# Fitting a minibinder to an SRPBCC family protein

This site poses a problem of mixed chemistry. Nonpolar side chains lie close to both acidic and basic ones, on a surface assembled from strands, loops and helices. A binder must cover the nonpolar parts while giving any polar group it buries a partner to replace water.

The target is an SRPBCC family protein from Myxococcota: MTDPSAPDSATSAATVMINRPLPVCWRAFVDAASLTAWVPGLRRVRVVARDTEGLPVDVQFEFAASLTYTLGYQYDLEAHEVRWEPRAGRRDGVSGRARFVAVEGGTELTYQLTQGAGRSPSERALGEPEALARAFADWVSR

The starting binder has 76 residues, with two helices joined by a loop: SEVERQIAQVERDLAPLFRLQDALARSAARRLGLPKVELDDIAPGDKREFIRSNREIAPLEARLRRLEAERARQQQ

All structures and effects on binding described here come from computational prediction, with no laboratory measurement behind them. Each mutant makes one substitution in the template, the best design so far, and is judged against it. Substitutions are always in the binder.

## 1. Leu39Glu

Leu39, in the binder's loop, rests against the target's Tyr69, and its backbone hydrogen-bonds to the target's Asp92. Leu39Glu makes predicted binding weaker. The mutant has no reliable bound structure to inspect, but a carboxylate is plausibly a poor replacement for a hydrocarbon beside an aromatic ring and another acid.

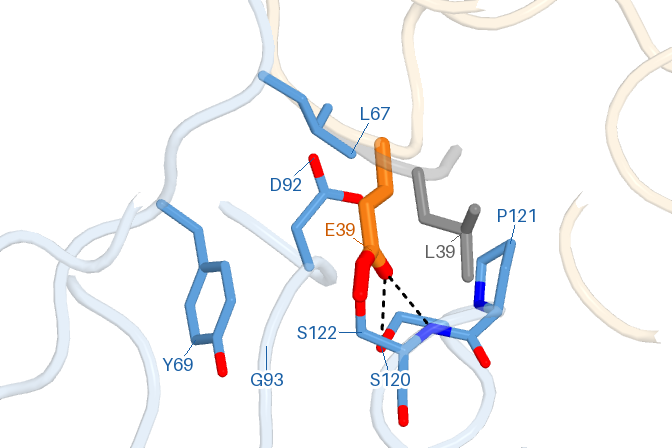
Leu39Glu, with the old side chain in gray, the new one in orange, and target residues including Leu67, Tyr69 and Asp92 in blue. The close-ups each come from a single predicted structure, whose polar contacts are dashed; some don't hold up in repeat predictions, and the text doesn't count them.

## 2. Glu61Tyr

On the second helix, Glu61 lies against the target's Pro40 and hydrogen-bonds to the backbone of neighboring Gly41. With Glu61Tyr, the prediction is a regression from the template. The binder can no longer be placed with confidence. A rigid ring may be unable to approach that backbone as a slender, flexible side chain does.

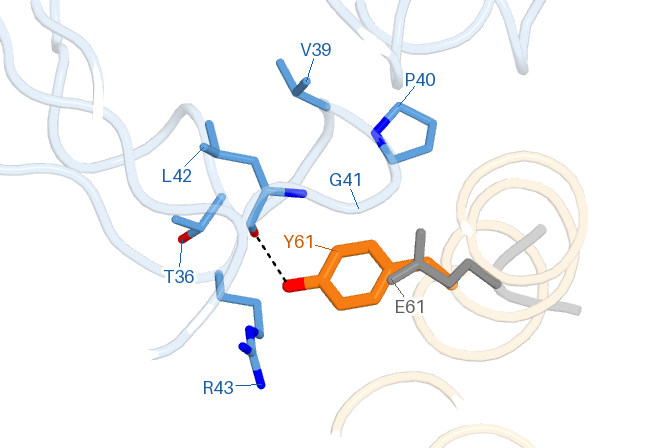
Glu61Tyr beside target residues including Pro40, Gly41 and Arg43.

## 3. Ile51Tyr

Ile51, also on the second helix, meets a target helix at Ser122, Glu123 and Leu126. Introduced into this binder, Ile51Tyr is a predicted setback for binding. Its contacts are uncertain, though tyrosine reaches much farther than isoleucine and may not fit between the helices.

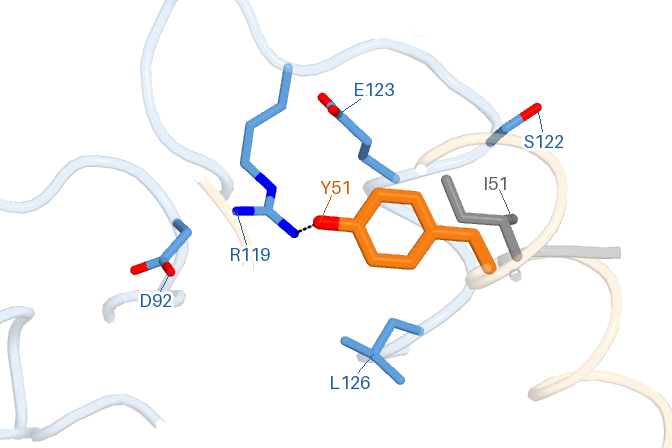
Ile51Tyr with the target's Ser122, Glu123 and Leu126.

## 4. Ala25Leu

Ala25, on the first helix, grazes the target's Leu67. Computed binding strength for Ala25Leu seems lower than for the template, and no dependable complex emerges. A light contact need not mean there is a cavity to fill, and this space may admit little more than a methyl group.

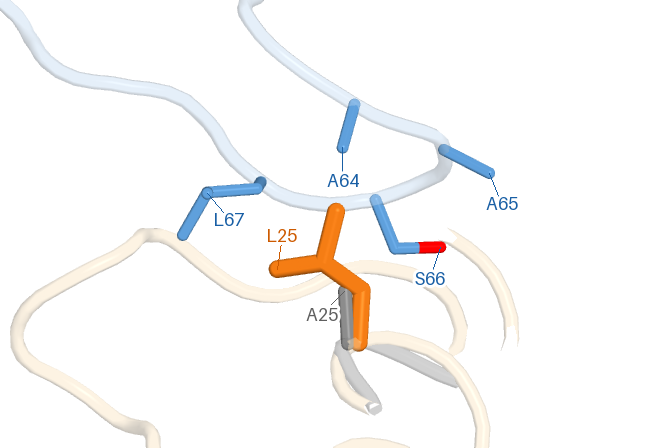
Ala25Leu laid onto the earlier design's pose, near target residues Ala64 through Leu67.

## 5. Glu38Arg

Glu38, in the loop, forms a salt bridge with the target's Arg90 but also lies against the target's like-charged Asp92. With Glu38Arg, modelled binding goes down, and the binder's position becomes uncertain. Where a surface carries both charges, reversing a side chain's sign may simply exchange one repulsion for another.

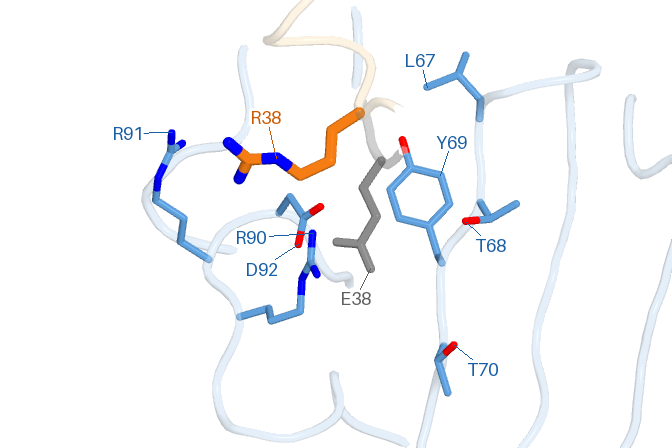
Glu38Arg near the target's Tyr69, Arg90, Arg91 and Asp92.

## 6. Glu38Asp

This substitution keeps the negative charge beside the target's Arg90 and Asp92 but shortens its tether by one methylene. Glu38Asp makes predicted binding weaker, leaving no trustworthy contacts to examine. Charge alone evidently does not decide the matter. The shorter chain may hold its carboxylate awkwardly among these neighbors.

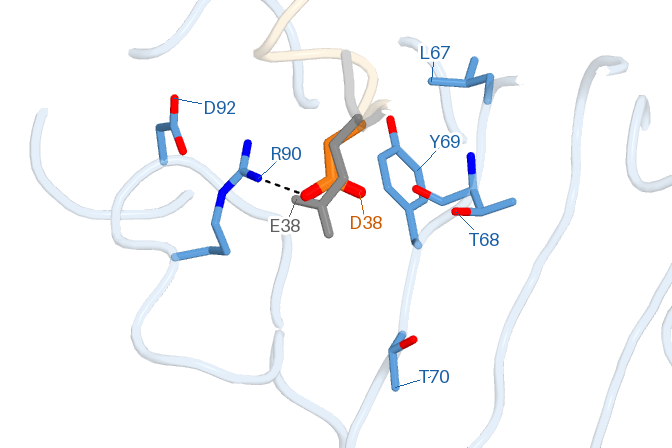
Glu38Asp near the target's Tyr69, Arg90 and Asp92.

## 7. Ala29Ile

Ala29, a helical turn beyond Ala25, makes only glancing contact with the target's Ser66. Ala29Ile is computed to be a step back from the template, with no well-defined complex. Crowding is one possible cause, and another is that β-branched isoleucine suits a helix less well than alanine.

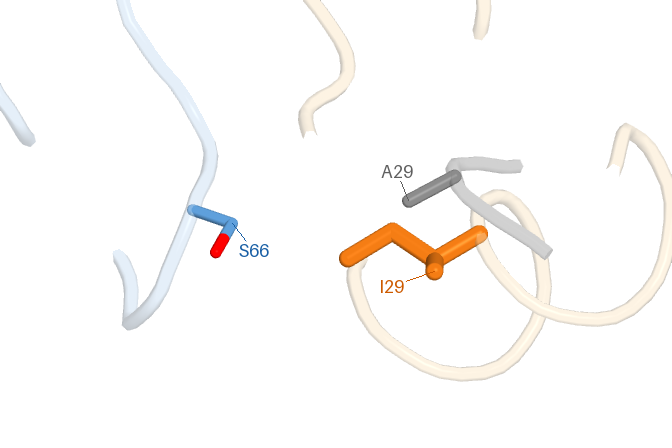
Ala29Ile beside the target's Ser66.

## 8. Pro35Gln

Pro35, in the loop, also just brushes the target's Ser66. Introduced here, Pro35Gln is a neutral change for predicted binding. The backbone of Gln35 hydrogen-bonds to that serine, and binder Glu38 gains contact with target Tyr69, while binder Phe50 loses contact with target Ala64. These shifts may offset each other, and the template keeps its proline.

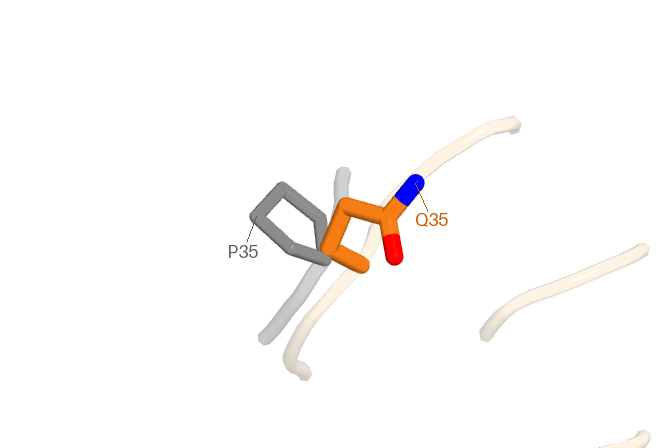
Pro35Gln, with no target residue close enough to be drawn.

## 9. Glu38Tyr

Here a neutral aromatic ring replaces the acid next to the target's Arg90 and Asp92. Expected binding strength for Glu38Tyr is lower than for the template. No convincing arrangement of the chains is found, so we can only suggest that the ring is too bulky for this polar spot.

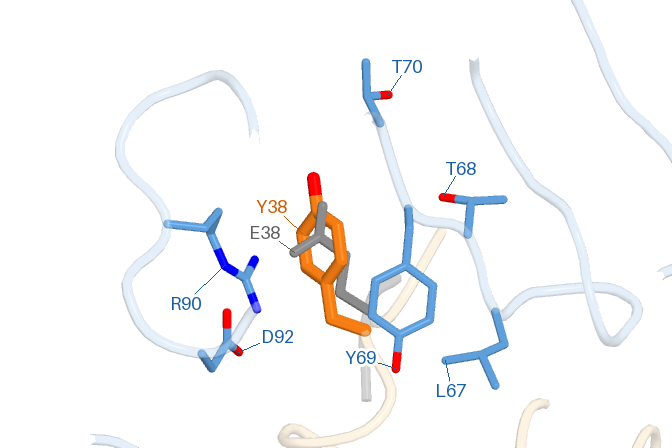
Glu38Tyr among target residues including Tyr69, Arg90 and Asp92.

## 10. Asn54His

Asn54, on the second helix, leans on the target's Leu126. With Asn54His, predicted binding goes up by a large margin, and this mutant becomes the template.

Histidine touches the same leucine, and the contacts that change are in the binder's loop. Glu38 now rests against target Tyr69, and the Leu39 backbone hydrogen-bonds to that tyrosine, while Asp40 stops packing against target Arg91. The flat, polar ring may cover the leucine better and help seat the loop, although the contacts do not fully explain so large a gain.

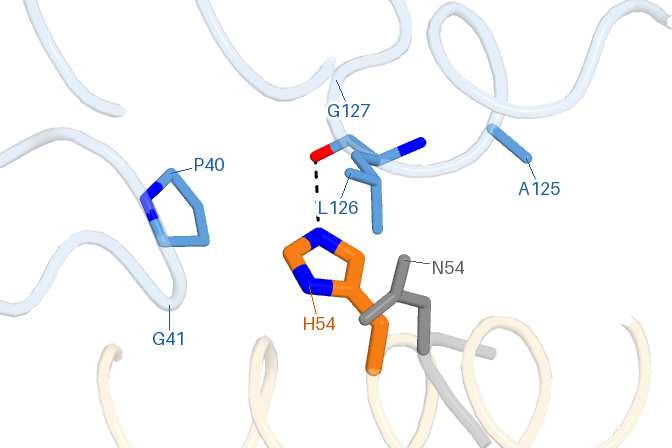
Asn54His with the target's Pro40, Gly41, Ala125 and Leu126.

## 11. Glu61Gln

An amide of nearly the same shape replaces the carboxylate of Glu61, which contacts the target's Pro40 and Gly41 backbone. Glu61Gln makes predicted binding stronger and joins His54 in the template.

Gln61 hydrogen-bonds to the same backbone but no longer packs against the proline. In the loop, Asp40 meets target Glu123 and escapes its close approach to target Asp92, while target Arg90 loses its packing with Glu38 and its salt bridge with Asp41. Glutamine probably helps because it can both donate and accept hydrogen bonds and costs less to remove from water, without tyrosine's bulk.

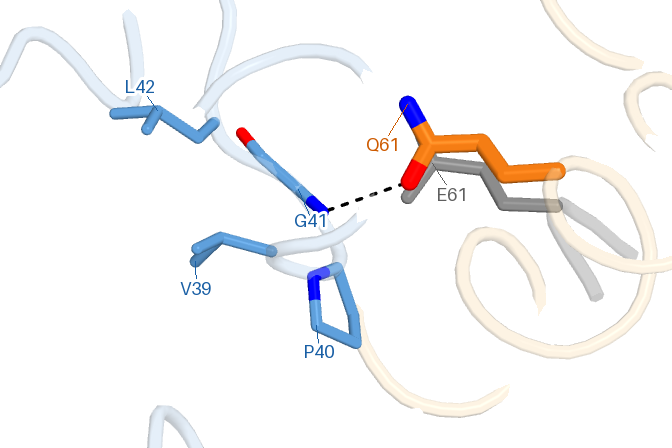
Glu61Gln beside target residues Val39, Pro40, Gly41 and Leu42.

## 12. Glu38Gly

In this template, Glu38 touches the target's Tyr69 and Asp92 and hydrogen-bonds to the latter's backbone. It forms a salt bridge with target Arg119 but sits near the like charges of target Asp92 and Glu123. For Glu38Gly, the prediction is essentially no change, and the template stands.

Glycine only skims the target, and binder Lys36 and Asp40 lose some packing. The glutamate's attractions and repulsions may roughly cancel. If so, arginine, aspartate and tyrosine probably brought penalties of their own, though they were tried on an earlier template.

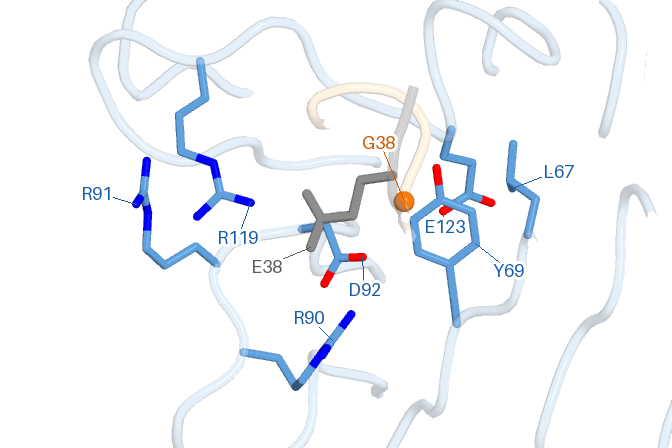
Glu38Gly with the target's Tyr69, Asp92, Arg119 and Glu123.

## 13. Lys47Ala

Lys47, on the second helix, now makes only faint contact with the target's Ser120 and Ser122. Introduced into this binder, Lys47Ala is a setback for modelled binding.

Alanine just reaches Ser122, and the binder's loop contacts shift. Lys36 and Glu38 lose packing against target Ser66 and Asp92 respectively, while Pro35 gains a backbone hydrogen bond to that serine and Glu38 meets target Arg90. The direct contacts explain little, but a longer polar side chain may help support the acidic loop.

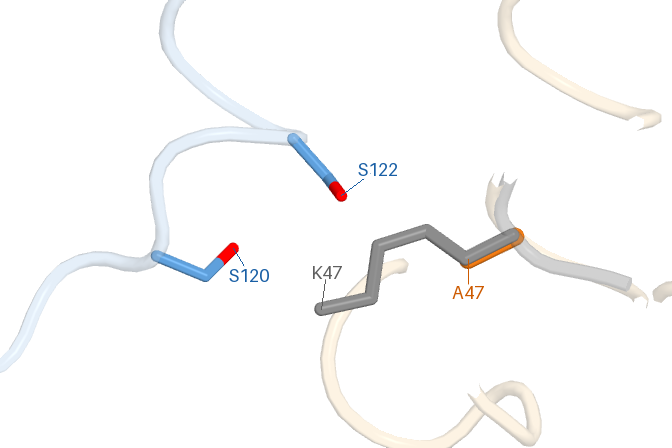
Lys47Ala near the target's Ser120 and Ser122.

## 14. Phe18Gln

Phe18, on the first helix, lies against the target's Arg43. Predicted binding strength for Phe18Gln seems level with the template, so phenylalanine stays. Glutamine touches the same arginine, although binder Arg65 loses its packing against target Trp38. An aromatic ring appears dispensable for this contact.

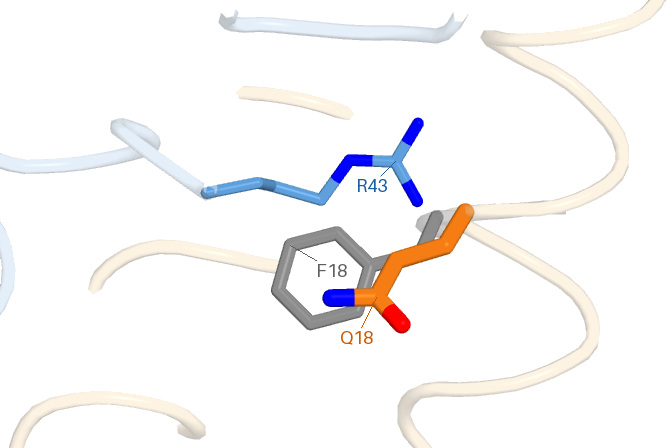
Phe18Gln beside the target's Arg43.

## 15. Lys47His

Histidine now replaces the lysine that grazes the target's Ser120 and Ser122. With Lys47His, computed binding stays put, and the substitution is not carried forward.

The ring lies along target Ser120, Pro121 and Ser122 and hydrogen-bonds to the last. The binder's loop gains packing against target Leu67 and Ser120, but Asp40, Phe50 and Arg65 lose it against target Glu123, Ala64 and Trp38 respectively. Gains and losses may balance. Taken with the alanine mutant, this suggests a preference for a sizable polar residue.

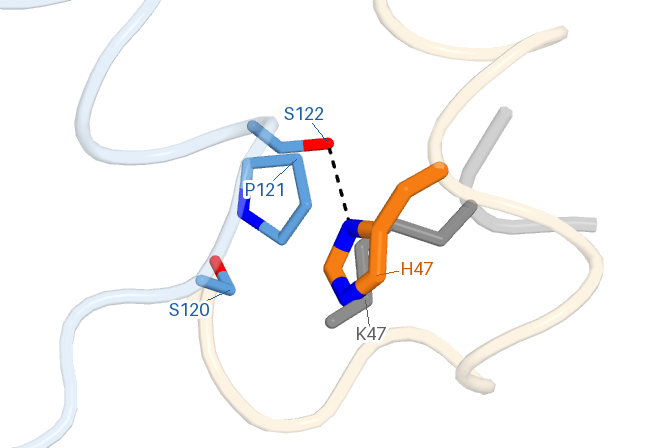
Lys47His with the target's Ser120, Pro121 and Ser122.

## 16. Ile42Leu

Ile42, in the loop, sits at the very edge of contact with the target's Leu67. Ile42Leu is a predicted improvement on the template and is kept alongside His54 and Gln61.

Leucine touches the target just as lightly, so direct contact does not explain the gain. Elsewhere, the Pro35 backbone bonds to target Ser66 and Glu38 packs against target Arg90. Binder Leu39 and Asp40 leave target Glu123, with Asp40 nearing target Asp92. Moving the side chain's branch one carbon outward may let the loop settle more comfortably.

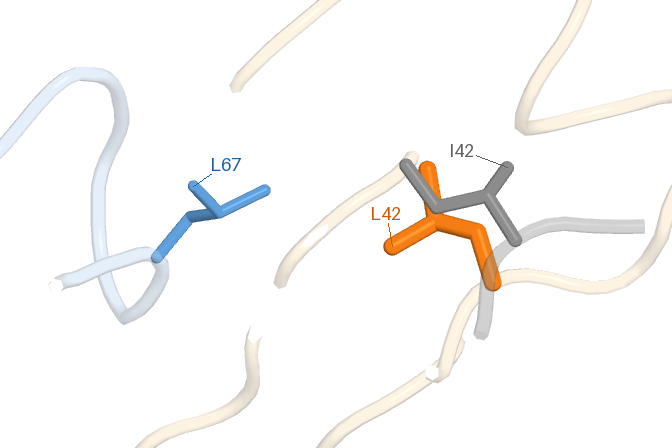
Ile42Leu beside the target's Leu67.

## 17. His54Trp

His54 now contacts both Pro40 and Leu126 of the target and hydrogen-bonds to the leucine's backbone. Introduced here, His54Trp is a large setback for predicted binding.

Tryptophan still touches that leucine and reaches target Phe63, but its hydrogen bond goes to the Pro40 backbone instead. Binder Phe50 loses target Leu126, and binder Lys36 loses target Thr68. The larger ring probably wins its contacts by displacing others. Of asparagine, histidine and tryptophan, the middle size appears to fit best.

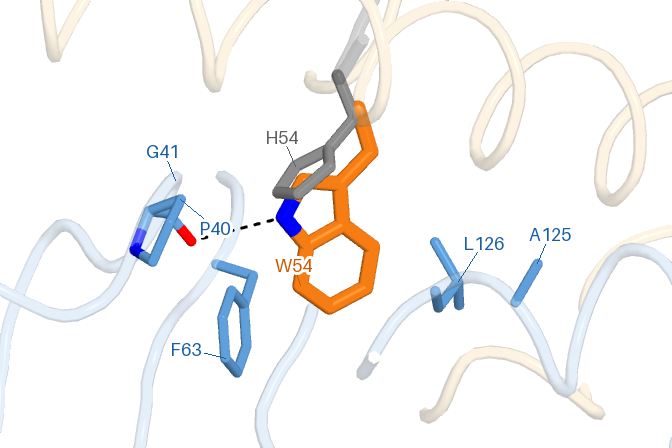
His54Trp among target residues including Pro40, Phe63 and Leu126.

## 18. Arg19Ala

Arg19, on the first helix, has no lasting contact with the target. Modelled binding strength for Arg19Ala seems level with the template, which is retained. Alanine finds no partner either, as we would expect of a position outside the interface.

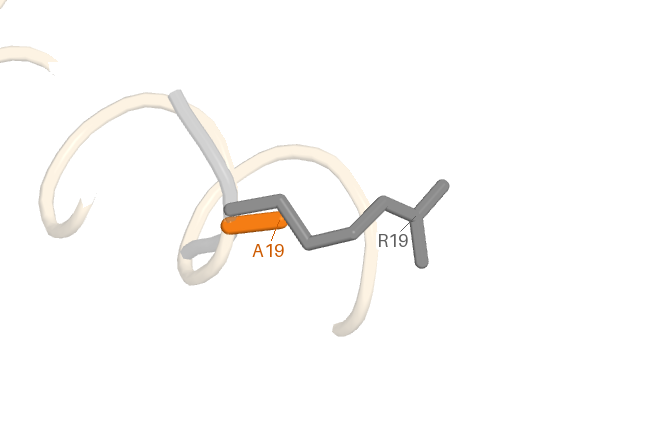
Arg19Ala, with no target residue near enough to appear.

## 19. Glu11Lys

Glu11, earlier on the same helix, likewise makes no persistent contact with the target. With Glu11Lys, predicted binding stays about where it was, and glutamate remains. Lysine does not engage the target, presumably being too distant for its charge to matter. The backbone bond from binder Pro35 to target Ser66 disappears at no evident cost.

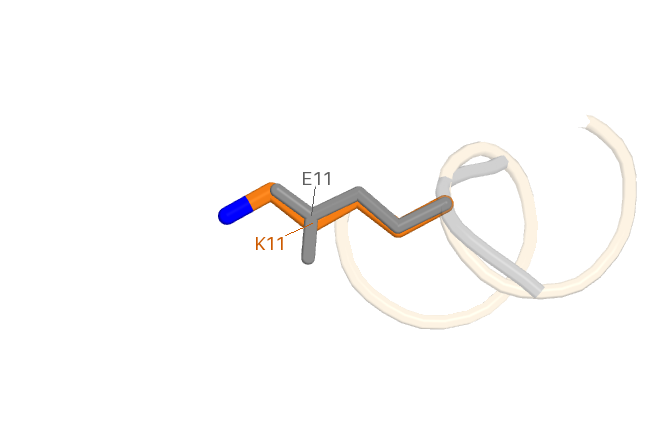
Glu11Lys, with no target residue within drawing range.

## What this target wants from a binder

The best design combines Asn54His, Glu61Gln and Ile42Leu. It is predicted to bind far better than the starting design, and its interface is modelled with confidence.

Its sequence is: SEVERQIAQVERDLAPLFRLQDALARSAARRLGLPKVELDDLAPGDKREFIRSHREIAPLQARLRRLEAERARQQQ

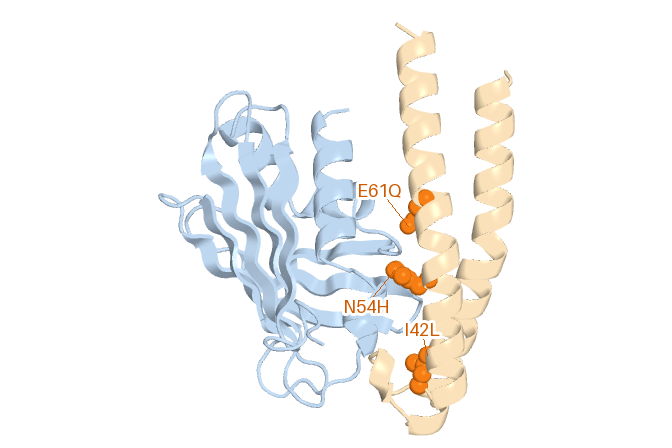
The final complex, with the target in pale blue, the binder in pale orange, and the substituted side chains Leu42, His54 and Gln61 as orange spheres.

The predictions favor moderately sized polar side chains that can bond to the target's backbone. The clearest cases are histidine at binder position 54, against target Pro40 and Leu126, and glutamine at 61, by target Gly41. On the same helix, Phe50 covers target Ala64, Leu67 and Leu126, Ile51 meets target Ser122 and Ala125, and Arg65 bonds to the backbone of target Ala37 and Trp38. Phe50 and Arg65 were never varied, so their importance is inferred from structure alone.

In the binder's loop, Val37 pairs backbone to backbone with target Ser66 and Thr68, and Asp40 bonds to target Ser120 and Ser122. Leucine is favored over glutamate at 39 and over isoleucine at 42. Position 38 accepts glutamate or glycine, and nearby position 47 accepts lysine or histidine. The first helix offers Asp22 for a salt bridge with target Arg43, favors small residues at 25 and 29, and tolerates the substitutions tried at 11, 18 and 19.

The predictions disfavor added bulk at 25 and 29, large aromatic rings at 38, 51, 54 and 61, arginine or aspartate at 38, an acid at 39, and trimming 47 to alanine. On this surface they reward modest adjustments of shape and hydrogen bonding over large increases in size.